Q: The target is a DinB-like domain-containing protein from Actinomycetes.

Target sequence: MPIEPDTKDWTWVLHERCPECGFDPLEVDRDDLGRRIRHAAAAMHQRLHGEAVAERPDDATWSPLEYAAHVRDVCGVMETRLHQLLHEDDPEFANWDQDRAAVDGDYASQDPEHVAAALDLAAASLANAADAVPTDAWDRTGRRSNGSVFTVRTLLEYALHDLEHHAFDVTRAR

Starting minibinder: GKEELEKIMKEKAEELAEEAQLDSQKFYNDLLEFAVELYEKEGYDDADVEELIAEQAHIFFEEYIQ

The predicted pose of the binder on its target:
């Protein structure tokens, strides 16, 4: 149960309200993506100045530090994919194994101040890229290696959910 | 100031692009690490660093991937 690999297809959140964090794809305004990305990252950054940031609440739940390091890396992965969608014709991108990335990067031992700074910079970069999406590019498509199809819009909604969901997780945690 | 930061970021980004070749994720991760170290040690304005990272990432995709 710990680490339970996140092998599930989370693309269902693009069609349904998330029952845990309340993310609702019908309420996402593309002009608001950058602001919401920054806002979620700021909440996580602030959490890293709190207490017990390196402590997992249980064997199945990452610590706030681990979630912040995860979100930092999600921003980079999603920005790379966004640029692929904008510059390539229907690109395919590899699935990203977030659980392996957390182990290989030793998220649990990373410095909270460094992670907070890197998260701010990574989120700002993704937010700026989202703000710069040309008006006619939002429907450009790409595919994850598992067959999931994304547009620029749904890729950014998917990324936003990850950020807001984990910001919700760490701000409600002790 | 900002002109000095622009020069530093541009020079570093060019170096990192050569090292990364076509590996855009490596380029991005290395640039991010440099920016964090620069920000923490040099005391440059956060907003300027954030803007320059996004600009250099965009340039990398325009010039090296395409």
């Amino acid at each position: 149960m710990p680490i339970e690999p996140d092998t599930k297809d989370w693309t269902w959140v693009l069609h349904e309200r998330c029952p845990e964090c309340g993310f609702d794809p019908l309420e996402v305004d593309r002009d608001d993506l950058g602001r919401r990305i920054r806002h979620a990252a700021a909440a996580m950054h602030q959490r890293l100045h709190g207490e017990a940031v390196a402590e997992r609440p249980d064997d199945a739940t990452w610590s706030p530090l681990e979630y912040a390091a995860h979100v930092r890396d999600v921003c980079g992965v999603m920005e790379t994919r966004l640029h692929q969608l904008l510059h390539e014709d229907d690109p395919e991108f590899a699935n990203w194994d977030q659980d392996r990335a957390a182990v290989d990067g030793d998220y649990a031992s990373q410095d909270p101040e460094h992670v907070a700074a890197a998260l701010d910079l990574a989120a700002a970069s993704l937010a700026n890229a989202a703000d710069a999406v040309p008006t006619d590019a939002w429907d450009r498509t790409g595919r994850r290696s598992n067959g999931s199809v994304f547009t620029v819009r749904t890729l950014l909604e998917y990324a936003l959910h990850d950020l807001e969901h984990h910001a919700f997780d760490v701000t409600r945690a002790r | 100031g900002k002109e000095e930061l622009e020069k530093i970021m541009k020079e570093k980004a060019e170096e990192l692009a050569e090292e990364a070749q076509l590996d855009s994720q490596k380029f991005y991760n290395d640039l991010l690490e440099f920016a964090v170290e620069l920000y923490e040690k040099e005391g440059y304005d956060d907003a300027d660093v954030e803007e320059l990272i996004a600009e250099q990432a965009h340039i990398f995709f325009e010039e090296y991937i395409q």

A: All structures and binding outcomes here are computed predictions, not measurements.

Q: What does E50->A, in the binder's third helix, do?

A: Predicted affinity is higher, and this candidate becomes the reference. E50 forms a salt bridge with target R38 and lies against L121 and A124; alanine keeps only A124. Binder A54 trades its contact with target N128 for a backbone hydrogen bond to S125, while binder Y28 and F61 reach target E79 and H87, respectively. A smaller side chain may let the helices settle more favorably, outweighing the lost salt bridge.

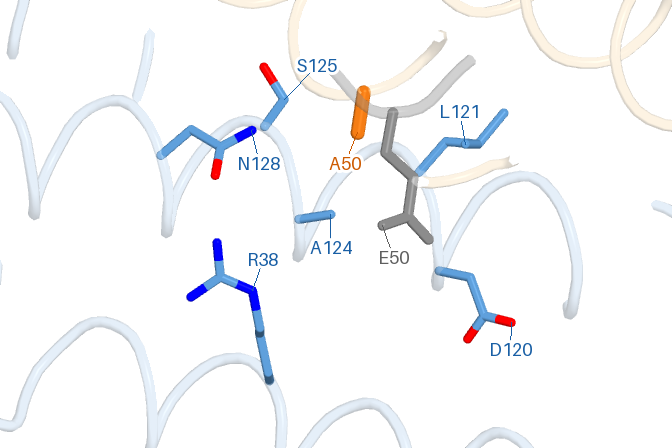
E50->A, with the old side chain gray, the new one orange, and target residues including R38, L121 and A124 blue. In every panel, a dashed line is a polar contact in that particular model; the description keeps to bonds found in a majority of the models.

Q: And I53->V, a turn further along?

A: It is predicted to bind more weakly. Valine still meets target S125, but the new Y28 contact and A54 hydrogen bond on the binder both disappear. Isoleucine's extra carbon may help hold that arrangement.

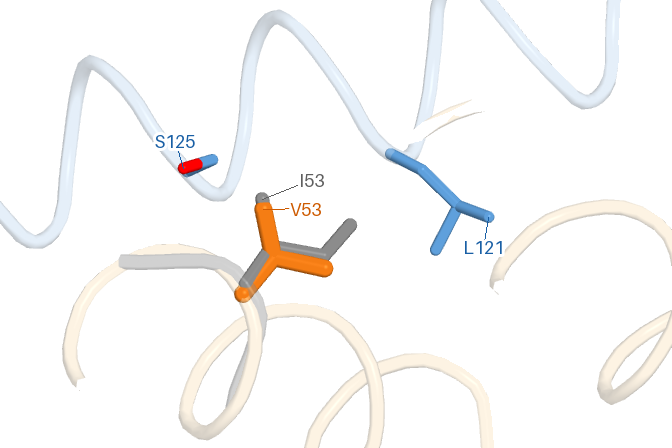
I53->V beside target L121 and S125.

Q: What about I65->N, in the binder's tail?

A: Predicted affinity is about the same, so I65 stays. Either residue only grazes target E88, which may be why polarity matters little here. Binder Y28 adds a contact with target T80, to no evident benefit.

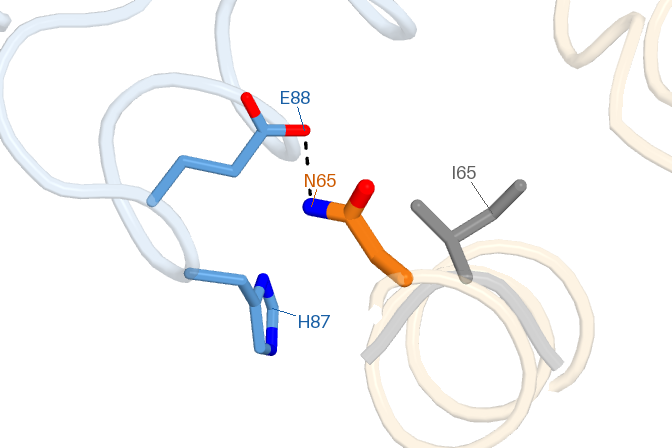
I65->N near target H87 and E88.

Q: How does L32->I, in the second helix, fare?

A: It is inferior by the score. Isoleucine keeps leucine's contacts with target L121 and A122 and adds A118, and binder Y28 gains hydrogen bonds to target E79 and the A122 backbone. However, binder Q25 loses its hydrogen bond to target T80, and binder Y39 and F61 part from target A117 and H87. Branching nearer the backbone may shift the wider fit.

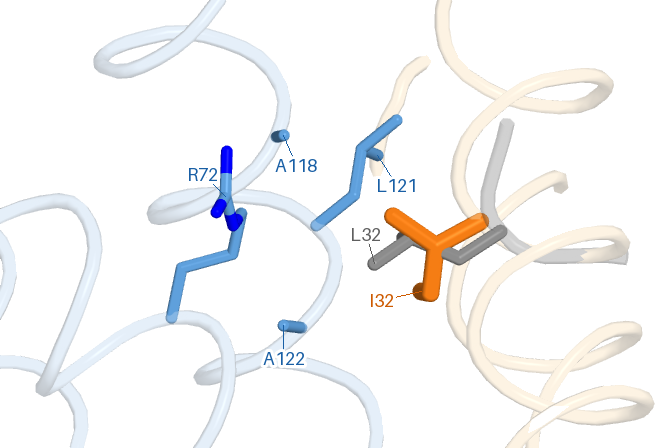
L32->I among target A118, L121 and A122.

Q: And L32->K at the same position?

A: This mutation is expected to reduce affinity, so L32 remains. The binder sits differently, with lysine forming a salt bridge to target E79 and a hydrogen bond to S125. Its charge probably suits the nonpolar patch at L121 and A122 poorly.

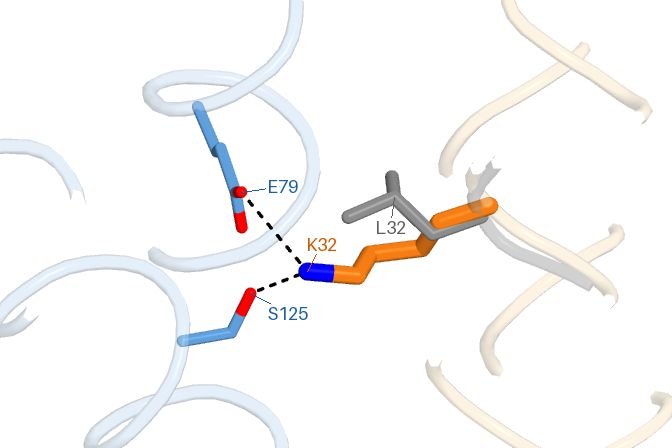
L32->K with target E79 and S125, the old binder superimposed on the new pose.

Q: What happens with I53->N?

A: Predicted affinity is far lower. Isoleucine rests against target S125, whereas this candidate cannot be placed reliably, leaving no new contacts to interpret. Together with the valine result, this suggests that the position needs enough nonpolar bulk.

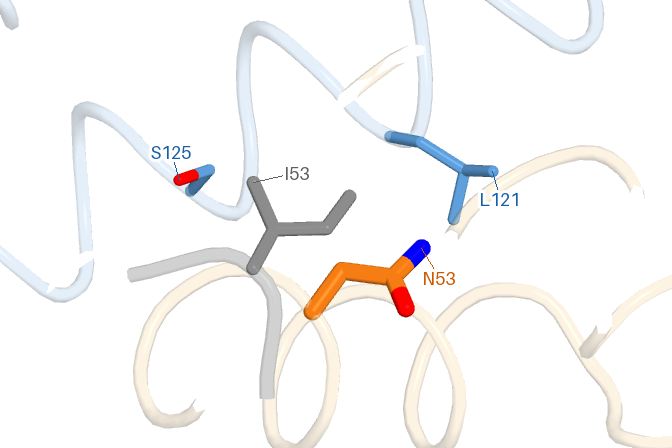
I53->N overlaid on the reference pose, near target L121 and S125.

Q: What about E40->R, late in the second helix?

A: It is predicted to bind far more weakly, with no dependable bound arrangement. In the reference, E40 lies against target A117. Arginine's length or positive charge may be hard to accommodate there, though the contacts cannot settle why.

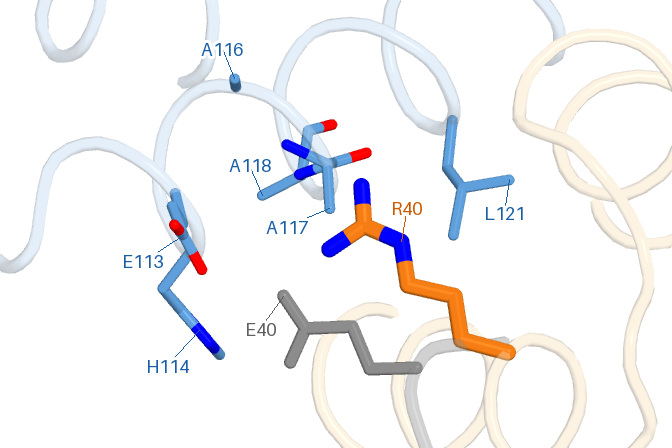
E40->R overlaid on the reference pose, near target E113, H114 and A117.

Q: How do Y28->F and A35->K, both in the second helix, do together?

A: The pair is far inferior by the score, and its placement is uncertain. In the reference, Y28 touches target G76 and E79, while A35 skims L121. One mutation removes a hydroxyl and the other puts a long, charged side chain near a nonpolar patch; either or both could be responsible.

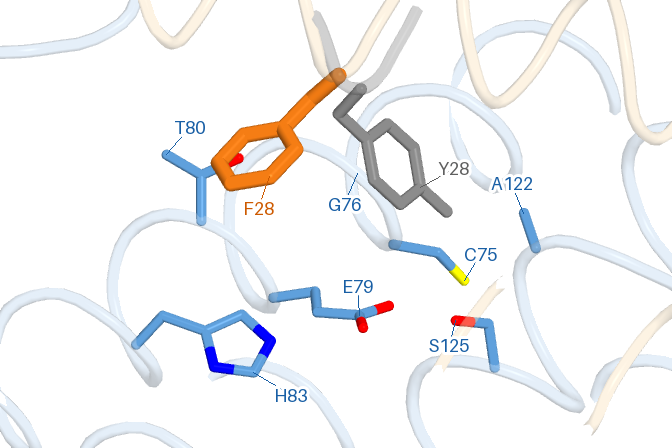
Y28->F overlaid on the reference pose, near target G76, E79 and T80.

Q: And Y28->H alone?

A: Predicted affinity is lower, so tyrosine stays. Histidine keeps the contacts with target G76 and E79 and adds a hydrogen bond to E79, while binder Q25 gains packing against target T80. Those gains do not explain the decline; perhaps the larger tyrosine ring covers this surface better.

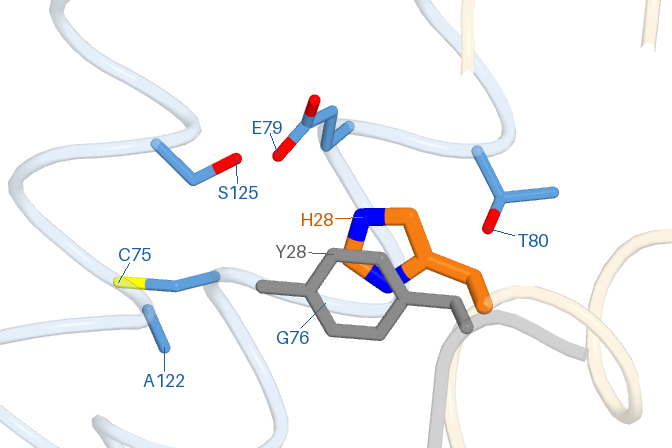
Y28->H beside target G76, E79 and T80.

Q: What of Q25->S with E40->D, at opposite ends of that helix?

A: They are expected to reduce affinity greatly, and no trustworthy complex emerges. In the reference, Q25 touches target V77 and hydrogen-bonds to T80, while E40 meets A117. Both replacements are shorter and may fail to reach, but their effects cannot be separated.

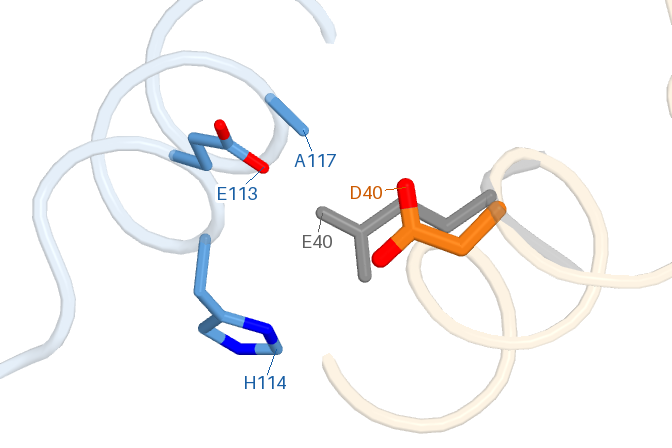
E40->D overlaid on the reference pose, near target E113, H114 and A117.

Q: What does Q25->V do by itself?

A: It is about level by the score, and Q25 is retained. Valine gives up the contact with target V77 and the hydrogen bond to T80, which it now only brushes. Those interactions therefore seem dispensable.

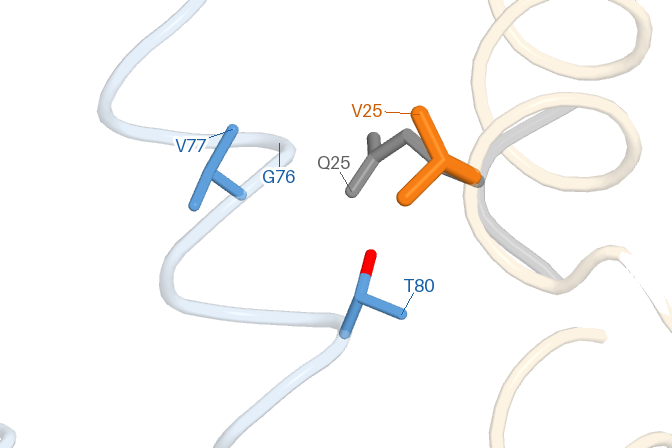
Q25->V near target G76, V77 and T80.

Q: And V49->L, in the third helix?

A: This candidate is predicted to bind far more tightly and becomes the reference. Leucine actually makes less contact with target L121 than valine does, while the backbone of binder A50 gains a hydrogen bond to target N128. The contacts hardly account for so large a gain. Leucine favors helices more than valine does, and may improve the binder's own packing or seating.

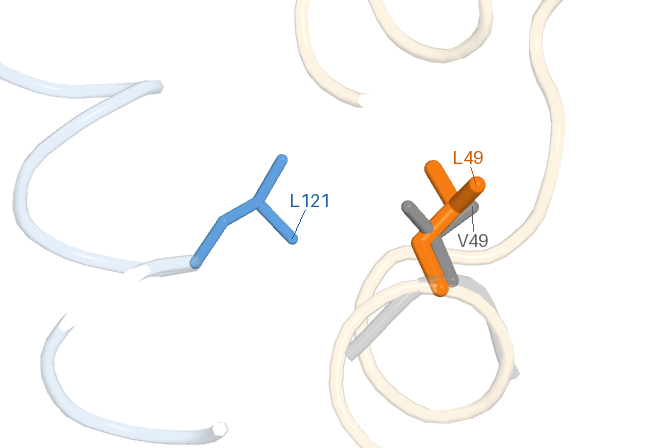
V49->L beside target L121.

Q: What about E40->L together with D46->A, early in the third helix?

A: The pair is expected to enhance affinity, and both mutations enter the reference. E40, which by now hydrogen-bonds to target H114, gives way to a leucine lying against E113, H114 and A117. Binder position 46 scarcely reaches target L121 before or after. Broader packing and less negative charge near target E113 could help, but neither mutation can be credited alone.

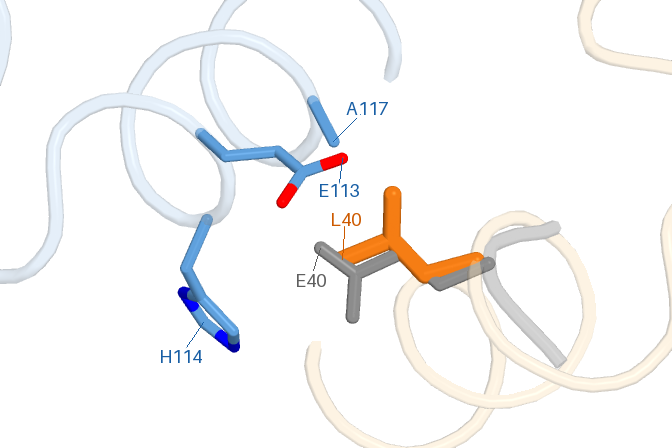
E40->L beside target E113, H114 and A117.

Q: How does A54->S, midway along the third helix, compare?

A: Predicted affinity is essentially unchanged, and alanine stays. Serine preserves both the packing and the backbone hydrogen bond with target S125, although binder A50 loses its bond to target N128. The added hydroxyl seems small enough to fit but finds no new partner.

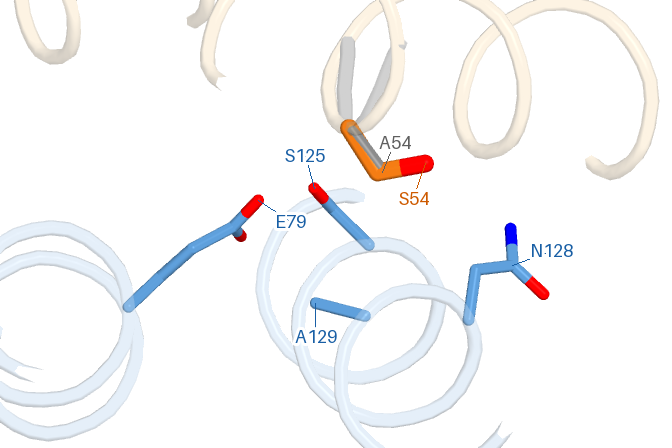
A54->S near target S125, N128 and A129.

Q: And H58->F, on the next turn?

A: It is predicted to bind about as tightly, so H58 is kept. Histidine lies against target H87 and hydrogen-bonds to it. Phenylalanine loses that bond but touches both H83 and H87, while binder A57 loses contact with target H83. These changes may cancel out.

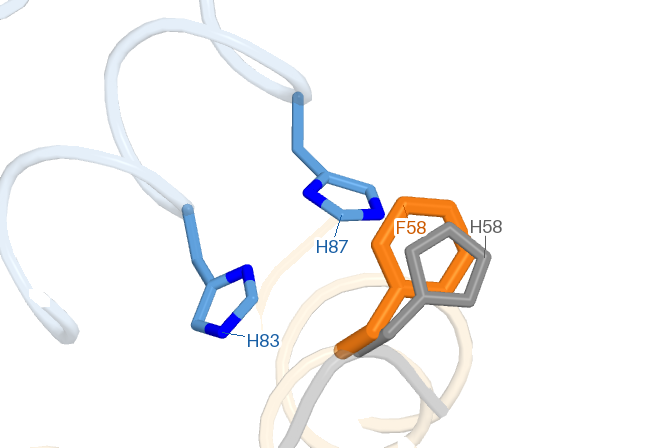
H58->F beside target H83 and H87.

Q: What does F61->W, near that helix's end, do?

A: The score shows little difference, and F61 stays. Both rings contact target H83, Q84 and H87, but tryptophan exchanges T80 for E88, and binder A57 again parts from target H83. The larger ring appears to move the contact patch without improving it.

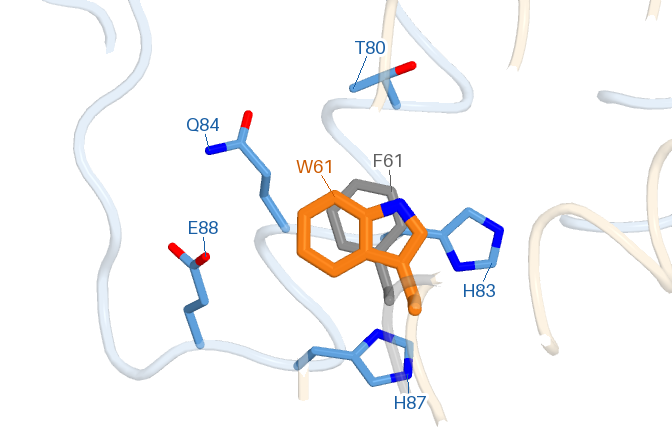
F61->W among target T80, H83, Q84, H87 and E88.

Q: Which candidate is best overall?

A: The one carrying E40->L, D46->A, V49->L and E50->A. It is far superior to the start by the score, and its interface is predicted with confidence.

Final sequence: GKEELEKIMKEKAEELAEEAQLDSQKFYNDLLEFAVELYLKEGYDAADLAELIAEQAHIFFEEYIQ

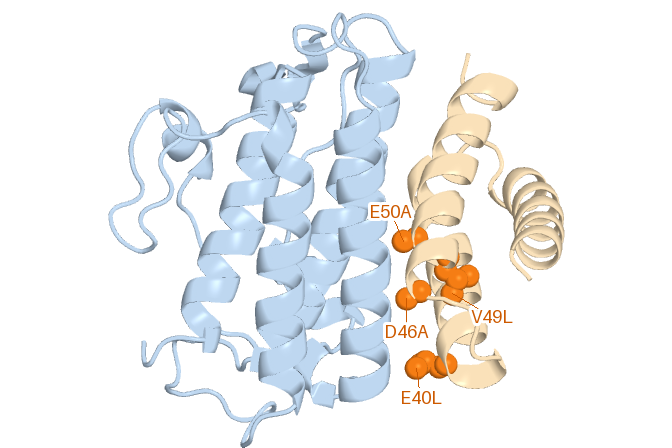
The final complex, with the target pale blue, the binder pale orange, and side chains that differ from the start as orange spheres.

Q: What does this target want from a binder?

A: The predictions favor two helices presenting a largely nonpolar face. On the binder's second helix, that means tyrosine at 28 against target G76 and E79, and leucine at 32 against target L121 and A122. Binder V36, Y39 and L40 together cover target E113, H114, A117 and A118, with binder E33 hydrogen-bonding to H114. The case for L40 rests on its pairing with A46.

On the third helix, they favor leucine at 49, a small alanine at 50 facing target A124, and isoleucine at 53 with a small residue at 54 against target S125. Rings at 58 and 61 meet the area around target H87, with some freedom in ring type. Binder positions 25 and 65 also show some tolerance.

They disfavor smaller or polar residues at 53, isoleucine or lysine at 32, histidine at 28 and arginine at 40, along with the pairs F28 with K35 and S25 with D40. An added hydrogen bond or salt bridge does not by itself ensure higher predicted affinity; how both helices sit appears to matter more.